Designing an antibody Fv against cytochrome c oxidase subunit VIb

An arginine on a target helix, ringed by acidic side chains from the antibody's heavy chain, is the most distinctive residue of this site. The target is subunit VIb of cytochrome c oxidase from Agaricomycetes, and the binder is an antibody Fv. All structures and binding effects described here are computed, and none is measured.

Target sequence: MGWFSSSKPQQPDAASRSDRQKCWDSRDAYFKCLDAAGILTPGEETGARCKAENEVYEQNCAKSWIDYFNKRRVLAEQQKSVLIQADNQRHSARK

Starting design: VH: QITLKESGPTLVKPTQTLTLTCTVSGFSLTSNEVNWIRQPPGKALEWLGVIEGSGSTDYNAAFMSRLTITKDNSKNQVVLTMNNMDPVDTATYYCARSLPTSPSEAFDYWGQGTLVTVSS VL: DIQMTQSPSSLSASVGDRVTITCKASQDISPFLAWYQQKPGKAPKLLIYDGAIRATGVPDRFSGSGYGTDFTFTISSLQPEDIATYFCQQSYGLTLTFGQGTKLEIK

Here is the predicted structure of the unmutated complex.
Amino acid sequence: MGWFSSSKPQQPDAASRSDRQKCWDSRDAYFKCLDAAGILTPGEETGARCKAENEVYEQNCAKSWIDYFNKRRVLAEQQKSVLIQADNQRHSARK
Amino acid sequence: QITLKESGPTLVKPTQTLTLTCTVSGFSLTSNEVNWIRQPPGKALEWLGVIEGSGSTDYNAAFMSRLTITKDNSKNQVVLTMNNMDPVDTATYYCARSLPTSPSEAFDYWGQGTLVTVSS
Amino acid sequence: DIQMTQSPSSLSASVGDRVTITCKASQDISPFLAWYQQKPGKAPKLLIYDGAIRATGVPDRFSGSGYGTDFTFTISSLQPEDIATYFCQQSYGLTLTFGQGTKLEIK
Repeated sequence: MGWFSSSKPQQPDAASRSDRQKCWDSRDAYFKCLDAAGILTPGEETGARCKAENEVYEQNCAKSWIDYFNKRRVLAEQQKSVLIQADNQRHSARK
Repeated sequence: QITLKESGPTLVKPTQTLTLTCTVSGFSLTSNEVNWIRQPPGKALEWLGVIEGSGSTDYNAAFMSRLTITKDNSKNQVVLTMNNMDPVDTATYYCARSLPTSPSEAFDYWGQGTLVTVSS
Repeated sequence: DIQMTQSPSSLSASVGDRVTITCKASQDISPFLAWYQQKPGKAPKLLIYDGAIRATGVPDRFSGSGYGTDFTFTISSLQPEDIATYFCQQSYGLTLTFGQGTKLEIK
């Protein structure tokens, strides 16, 4: 809750809703690159893999938002197995 | 204590302009976003638009041509102006604050809402 | 605009039951999904934001989960005061949109 009140972002804060969308679009491009490479955790990529996408992401998003989104990506994967299991049970029960 | 309260006319005739005022307390309009949302009777909520701390606005494209949101930071007031009202615009109108410390625009505090009826 | 399809539209359950409501977005909105409770004649109240984070003061029987386009809201043990309509809302797009709601009744 308080992490967005940090006074030291490395990137421009997304002050407007338009700036936020630019940040989120670049996050999506980076995360799609990680997905294609089979990498869950941002920063575990090797060599030049997804480097261009990560640079744009870091350029467009404040550091505190990058930390938040990277954490949420990992957390979402941990929760994914619970959701898929629930969906499979509902699908089977419906038919 | 954080509060928002909508005020203005509850009955408007077709073609007239609706003006609603949201009076806020417990937070600053210079560092918070305030949204207008409406709910037609028995229907889903519709987001109308937002005014940011800077004064920048964004509007739902469906309403953009007839909608204006302004504010007076020193009076703690956010004003919705909606031109050319029609009976389909009958709804409860809410103002709500965007969650201030998250990138998401969830609405953590809402006004009680005011029903606006548009009728001949 | 991002469409939010919520299911079921209405639901009847007994006190103590586990209740599950789902919301599906027309595109990836992760993590920007919120859940609201609205009682008759009252304004919505925020329960869950960013898919899974409980708002301040919200009882821990309310939870959310989900990713991508599929999100789930759960009441672990239904209480009499939980009679309400529940809405999801996405905040990824420039235009914010809501699910049509789920009316929850107690048997």

Numbering runs sequentially along each chain. Binder residues are marked heavy or light, and unmarked residues belong to the target. At the start, heavy Asp58 and heavy Glu105 form salt bridges with that arginine, Arg17, while heavy Glu33 and heavy Glu105 pair with Arg20. Heavy Pro103 and several light-chain residues cover an aromatic surface made of Trp24, Trp65, Tyr68 and Phe69. Each step edits the current lead, which is initially the starting design.

1. Light Pro31→Ile is predicted to render the binder far less potent at binding the target, and it is dropped. The proline, in CDR-L1, only grazes target Arg27, Tyr68 and Arg72, and the variant cannot be placed reliably on the target. Such faint contacts do not explain the loss. A β-branched side chain may fit this part of the loop poorly.

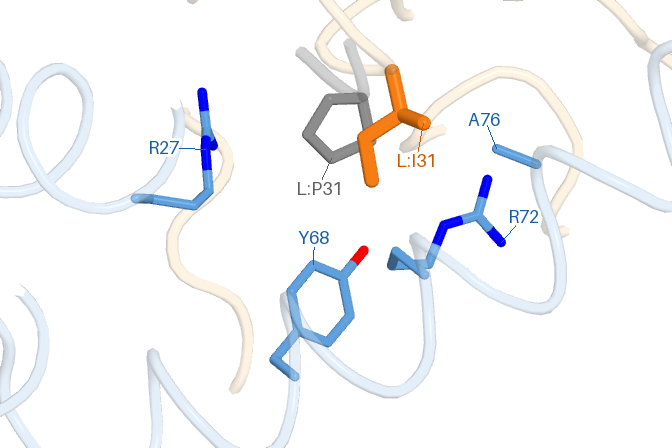
Light Pro31→Ile near target Arg27, Tyr68 and Arg72, with the old side chain gray, the new one orange and target residues blue. Only one of the repeated predictions is pictured each time, with dashes for its possible hydrogen bonds; the text follows the consensus of the predictions, so the two can differ.

2. The predicted affinity conferred by light Asp50→Tyr falls far below that of the current lead, so the aspartate stays. This CDR-L2 residue lies against target Tyr68 and hydrogen bonds to it, while its backbone bonds to Arg72. The variant has no dependable pose. A large neutral ring plausibly crowds a spot suited to a short hydrogen-bond acceptor.

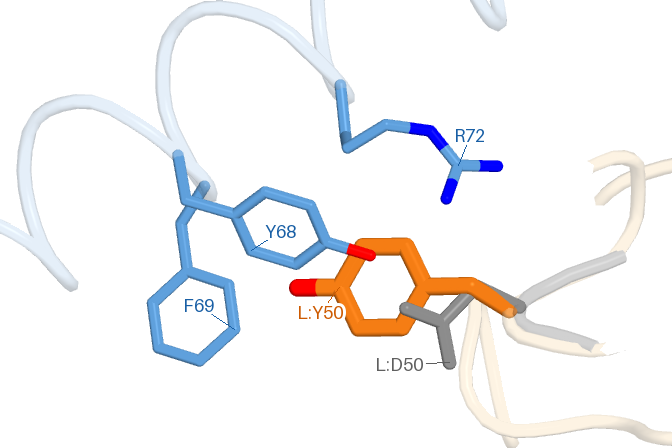
Light Asp50→Tyr laid onto the earlier design's pose, beside target Tyr68, Phe69 and Arg72.

3. The heavy Val50→Glu/light Leu96→Trp variant is expected to bind less tightly than the current lead and is set aside. Heavy Val50 in CDR-H2 rests against target Arg17, which light Leu96 in CDR-L3 just reaches. The new arrangement is uncertain. Extra charge or bulk may be hard to accommodate around an arginine that already has acidic partners.

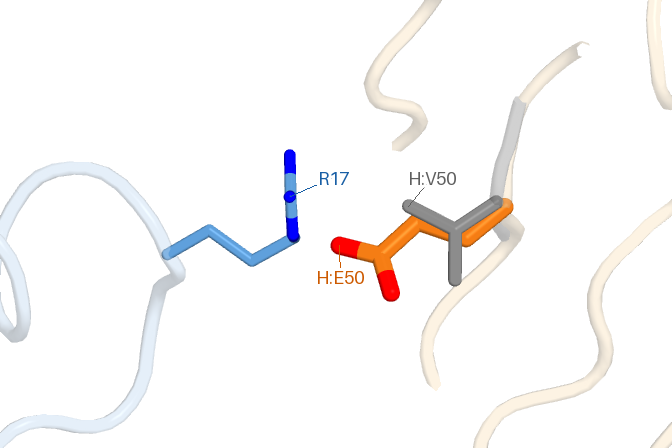
Heavy Val50→Glu laid onto the earlier design's pose, beside target Arg17.

4. With light Ser91→Tyr/light Leu94→Lys, the binder is predicted to bind more readily, and it becomes the current lead. The pose shifts, yet both CDR-L3 positions keep their roles: light Tyr91 brushes target Trp24 as the serine does, and light Lys94 retains the hydrogen bond from its backbone to Arg17. These contacts leave the gain unexplained, and neither edit can be credited alone.

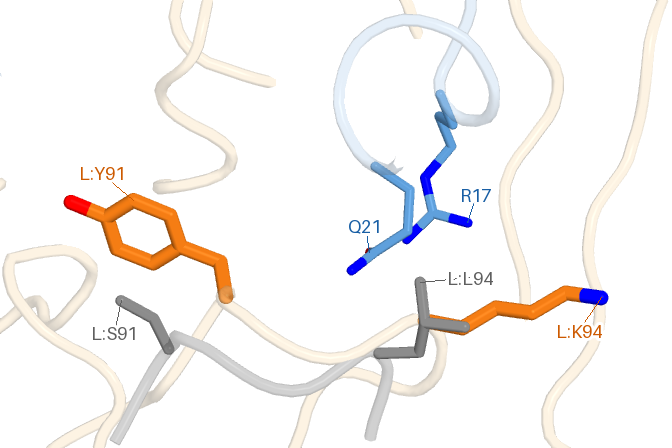
Light Ser91→Tyr/light Leu94→Lys with target Arg17 and Gln21.

5. Heavy Ser102→Thr/light Phe32→Val renders the binder much less potent in the prediction, and the lead stands. Heavy Ser102 in CDR-H3 makes only marginal contact with target Arg20 and Trp65, whereas light Phe32 in CDR-L1 packs against Trp24 and Phe69. No reliable complex emerges. Valine is probably too short to replace a ring between those aromatics, although the threonine may contribute.

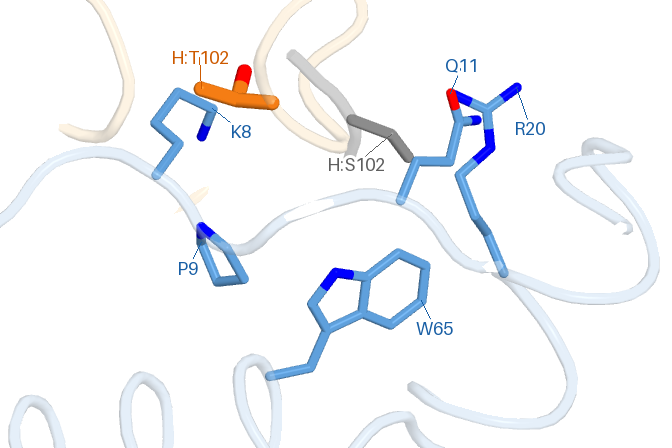
Heavy Ser102→Thr laid onto the earlier design's pose, near target residues including Arg20 and Trp65.

6. The computed affinity conferred by light Tyr49→Gln/light Gly93→Glu trails that of the current lead, and neither edit is kept. Light Tyr49 is a framework residue without lasting target contact, and light Gly93 in CDR-L3 only skims target Arg17. With the variant's placement unresolved, contacts offer no explanation. Either edit might disturb the shape of the binding loops.

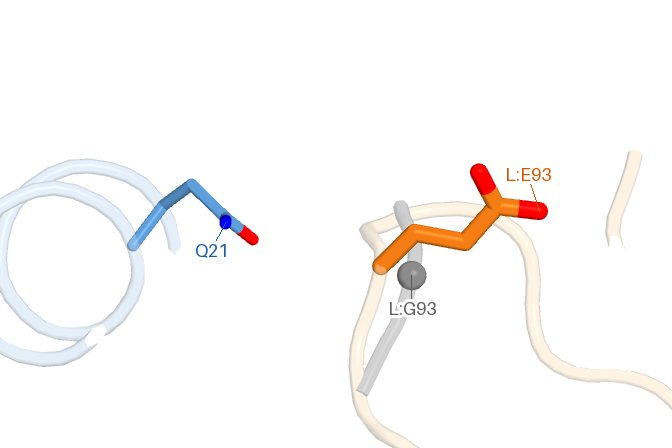
Light Gly93→Glu beside target Gln21.

7. The heavy Glu33→Asp/heavy Leu99→Gly variant is expected to bind far less tightly than the current lead and is discarded. Heavy Glu33 in CDR-H1 forms a salt bridge with target Arg20, while heavy Leu99 has no consistent target partner. The variant lacks a trustworthy pose. Aspartate keeps the charge but may fall short of the arginine, and glycine may loosen CDR-H3.

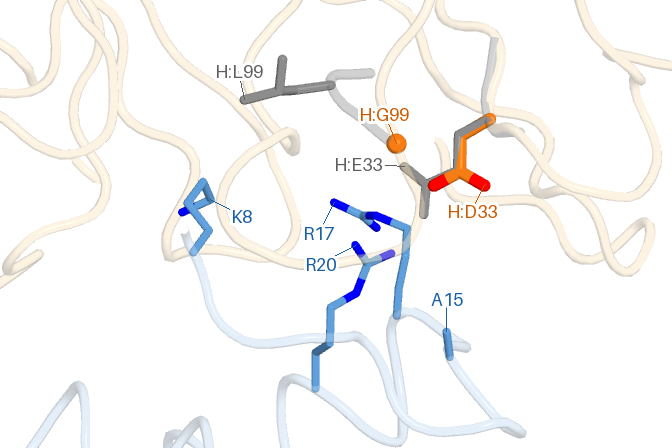
Heavy Glu33→Asp/heavy Leu99→Gly laid onto the earlier design's pose, near target Arg17 and Arg20.

8. Carrying light Ala52→Ile, the binder is predicted to bind more readily, and this variant takes over as the current lead. The alanine in CDR-L2 makes no sustained contact, but isoleucine reaches target Arg72 and packs against it. Arginine has a hydrocarbon stem as well as a charged tip, so added nonpolar contact is a likely source of the gain.

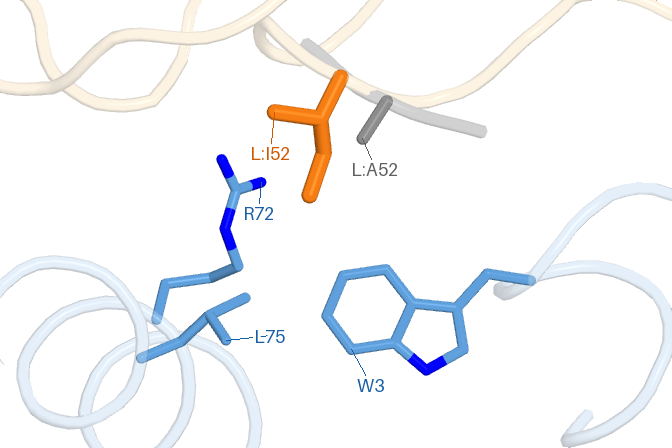
Light Ala52→Ile with target Trp3, Arg72 and Leu75.

9. Heavy Glu105→Asp/light Tyr92→Thr is predicted to render the binder far less potent, so the lead is unchanged. In the lead, heavy Glu105 of CDR-H3 lies along target Arg17 and forms a salt bridge with it. Light Tyr92 of CDR-L3 contacts Trp24 and hydrogen bonds to Asp28. The variant cannot be positioned with confidence. Both replacements are shorter, so lost reach at either position could be responsible.

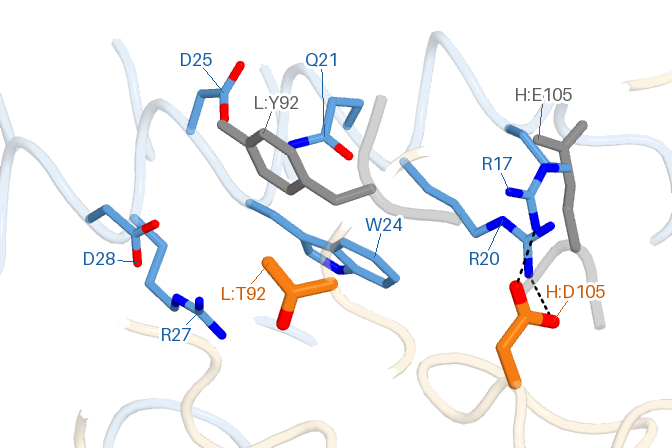
Heavy Glu105→Asp/light Tyr92→Thr near target Arg17, Arg20, Trp24 and Asp28.

10. The modelled affinity conferred by light Ile52→Leu/light Tyr91→Arg trails that of the current lead, and the pair is dropped. Leucine still packs against target Arg72. Light Arg91 engages Trp24 more fully than the tyrosine does, but brings a positive charge close to Arg20. Repulsion is a reasonable inference, though leucine's different shape may also matter.

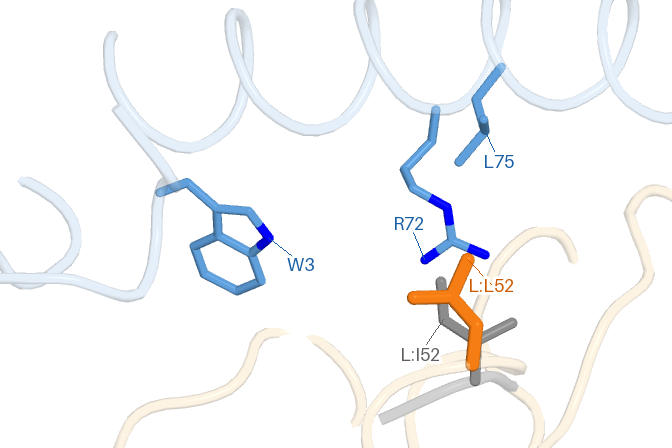
Light Ile52→Leu with target Trp3, Arg72 and Leu75.

11. The light Ile52→Tyr variant is expected to bind less tightly than the current lead, so isoleucine remains. Both side chains pack against target Arg72, and the presence of that contact cannot account for the difference. Since isoleucine outperforms both alanine and tyrosine, the position seems to prefer an aliphatic group of medium size.

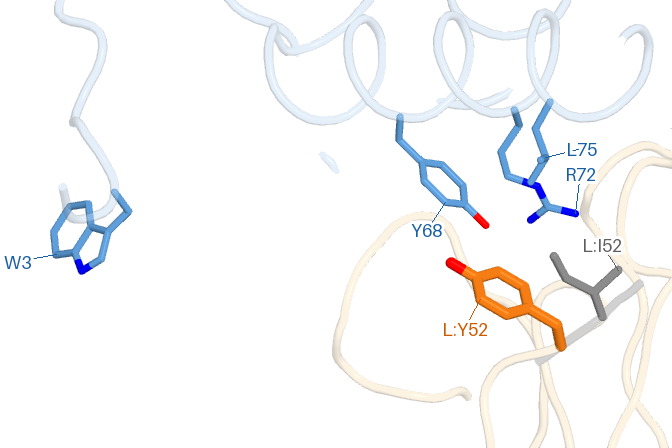
Light Ile52→Tyr with target Trp3, Tyr68, Arg72 and Leu75.

12. With heavy Glu52→Thr/light Tyr49→His, the binder is predicted to bind less readily, and both edits are left behind. Heavy Thr52 in CDR-H2 still touches target Arg17 but lacks the glutamate's hydrogen bond to that residue's backbone. Light His49 gains only a glancing contact with Lys8. The pose also moves, and light Arg18 comes near target Arg90. The missing bond and the neighbouring positive charges may each carry a cost.

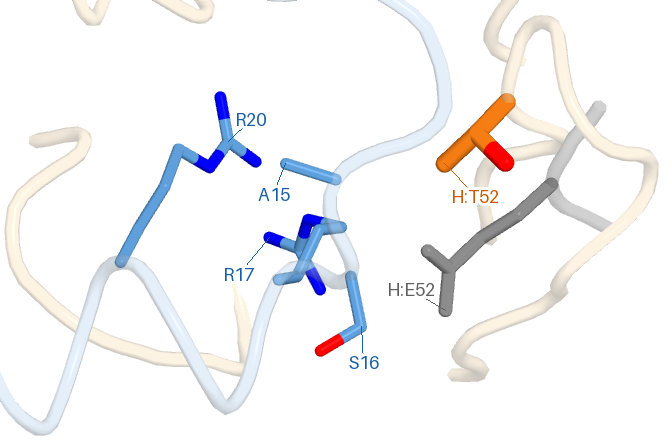
Heavy Glu52→Thr with target Ala15, Ser16, Arg17 and Arg20.

13. Light Ser30→Val renders the modelled binder far less potent and is not retained. In the lead, the backbone of this CDR-L1 serine hydrogen bonds to target Arg27. Valine merely packs against Arg27, the pose shifts, and light Pro31 loses the contact it has by now made with Phe69. Because valine has the same backbone groups, its branched side chain probably acts by changing how the loop sits.

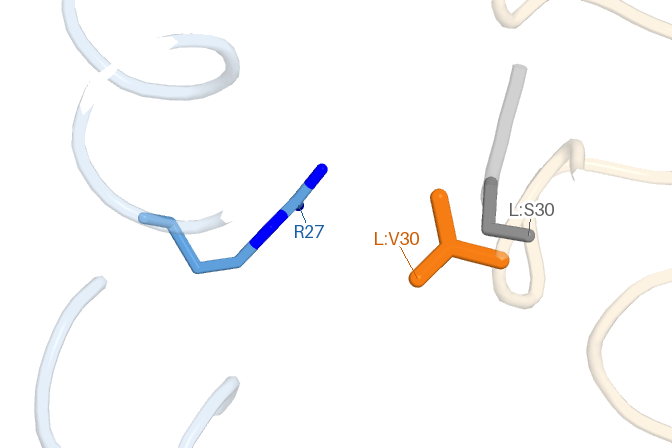
Light Ser30→Val beside target Arg27.

14. The predicted affinity conferred by light Tyr92→Pro/light Gly93→Glu lies far below that of the current lead, which stays in place. Proline keeps contact with target Trp24 but gives up the tyrosine's packing and hydrogen bond with Asp28. Light Glu93, like the glycine, scarcely meets Arg17, and heavy Glu105 gains contact with Trp24. Losing Asp28 may matter, as may stiffening CDR-L3 by adding proline and removing glycine.

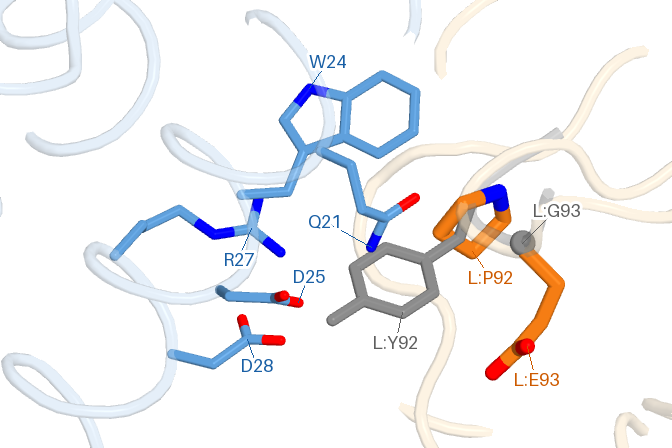
Light Tyr92→Pro/light Gly93→Glu near target Gln21, Trp24 and Asp28.

15. The light Asp50→Lys/light Leu96→Ser variant is expected to bind much less tightly than the current lead and is rejected. Light Asp50 provides hydrogen bonds to target Tyr68 and, through its backbone, Arg72, while light Leu96 hardly reaches Arg17. The new contacts cannot be assigned reliably. Reversing the charge next to Arg72 is plausibly unfavorable, but the serine's effect cannot be separated out.

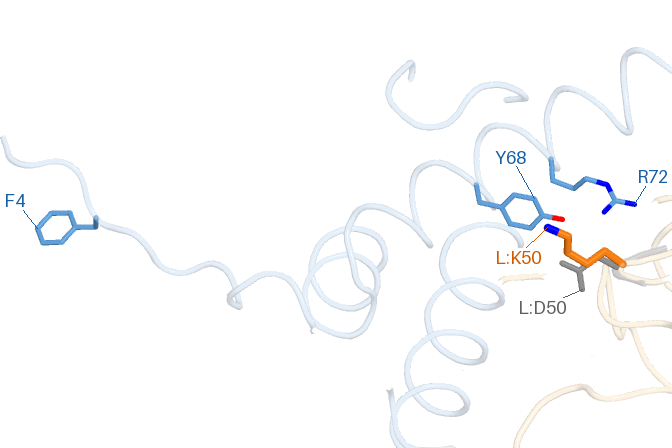
Light Asp50→Lys with target Phe4, Tyr68 and Arg72.

16. Given light Pro31→Phe/light Phe32→His, the binder is predicted to bind more readily and becomes the current lead. Light Phe31 keeps the proline's packing against target Tyr68 and Phe69 and extends it to Arg72. Light His32 stays on Trp24 and trades Phe69 for packing and a hydrogen bond with Arg27. Elsewhere, the backbone of heavy Ser102 gains a bond to Trp65, while heavy Asp58 stops packing against Arg17 and light Ser30 loses its bond to Arg27. The two new rings may complement each other, and the gain belongs to the pair.

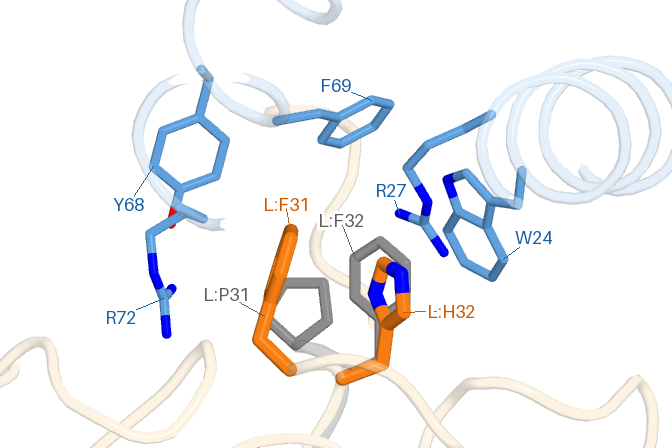
Light Pro31→Phe/light Phe32→His with target Trp24, Arg27, Tyr68, Phe69 and Arg72.

17. Light Phe31→Tyr is predicted to render the binder far less potent, so phenylalanine is kept. Tyrosine meets the same target residues, Tyr68, Phe69 and Arg72, but heavy Ser102 loses its backbone bond to Trp65 and heavy Pro103 leaves Trp24. Accommodating the added hydroxyl may nudge the interface enough to unseat CDR-H3.

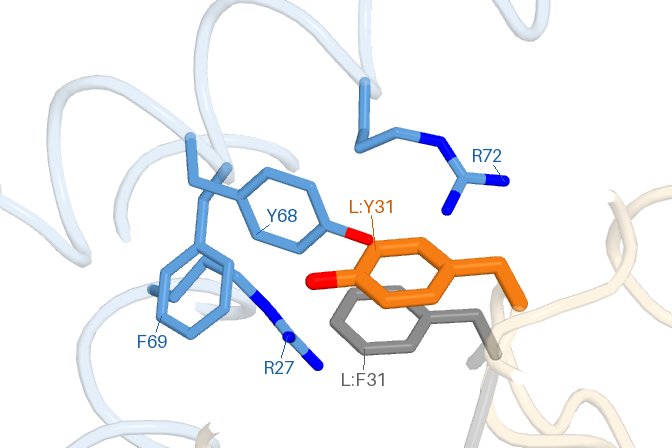
Light Phe31→Tyr with target Arg27, Tyr68, Phe69 and Arg72.

The best design overall is the one from step 16, predicted to bind far better than the start. It carries the edits of steps 4, 8 and 16, all on the light chain: Pro31→Phe/Phe32→His/Ala52→Ile/Ser91→Tyr/Leu94→Lys. Its interface is modelled with confidence.

Final design: VH: QITLKESGPTLVKPTQTLTLTCTVSGFSLTSNEVNWIRQPPGKALEWLGVIEGSGSTDYNAAFMSRLTITKDNSKNQVVLTMNNMDPVDTATYYCARSLPTSPSEAFDYWGQGTLVTVSS VL: DIQMTQSPSSLSASVGDRVTITCKASQDISFHLAWYQQKPGKAPKLLIYDGIIRATGVPDRFSGSGYGTDFTFTISSLQPEDIATYFCQQYYGKTLTFGQGTKLEIK

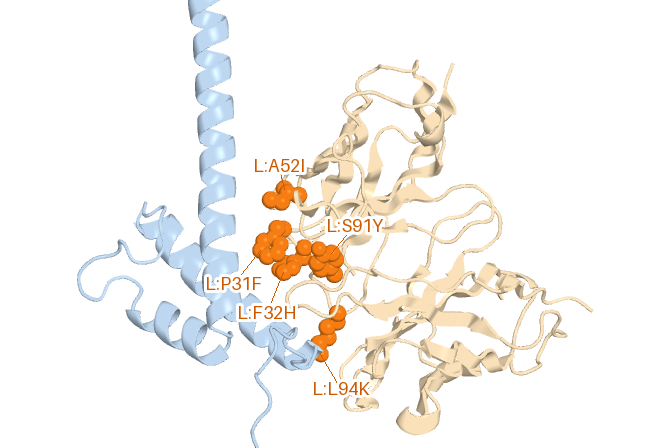
The whole final complex, with the target pale blue, the binder pale orange and side chains that differ from the start as orange spheres.

Around target Arg17 and Arg20, the predictions favor an acidic heavy-chain surface: heavy Glu33, heavy Asp58 and heavy Glu105 for salt bridges, heavy Glu52 for a hydrogen bond to the target backbone, and heavy Val50 for compact packing. Every variant that shortens one of these glutamates fares worse, though each also carries a second edit.

Across the aromatic surface and its flanking arginines, the predictions favor a nonpolar ring at light 31 together with a hydrogen-bonding ring at light 32, aspartate at light 50 for Tyr68, and isoleucine at light 52 for Arg72. Light Tyr92 reaches Asp28, and heavy Ser102 and heavy Pro103 lie against Trp65, Trp24 and Phe69. Light Tyr91 and light Lys94 are favored as a pair, for reasons the contacts do not reveal.

The clearest things to avoid come from single edits: valine at light 30, isoleucine or tyrosine at light 31, and tyrosine at light 50 or light 52. With less certainty, the paired edits argue against removing the rings at light 32 and light 92, placing glutamate at light 93, or bringing positive charge close to target Arg20 or Arg72.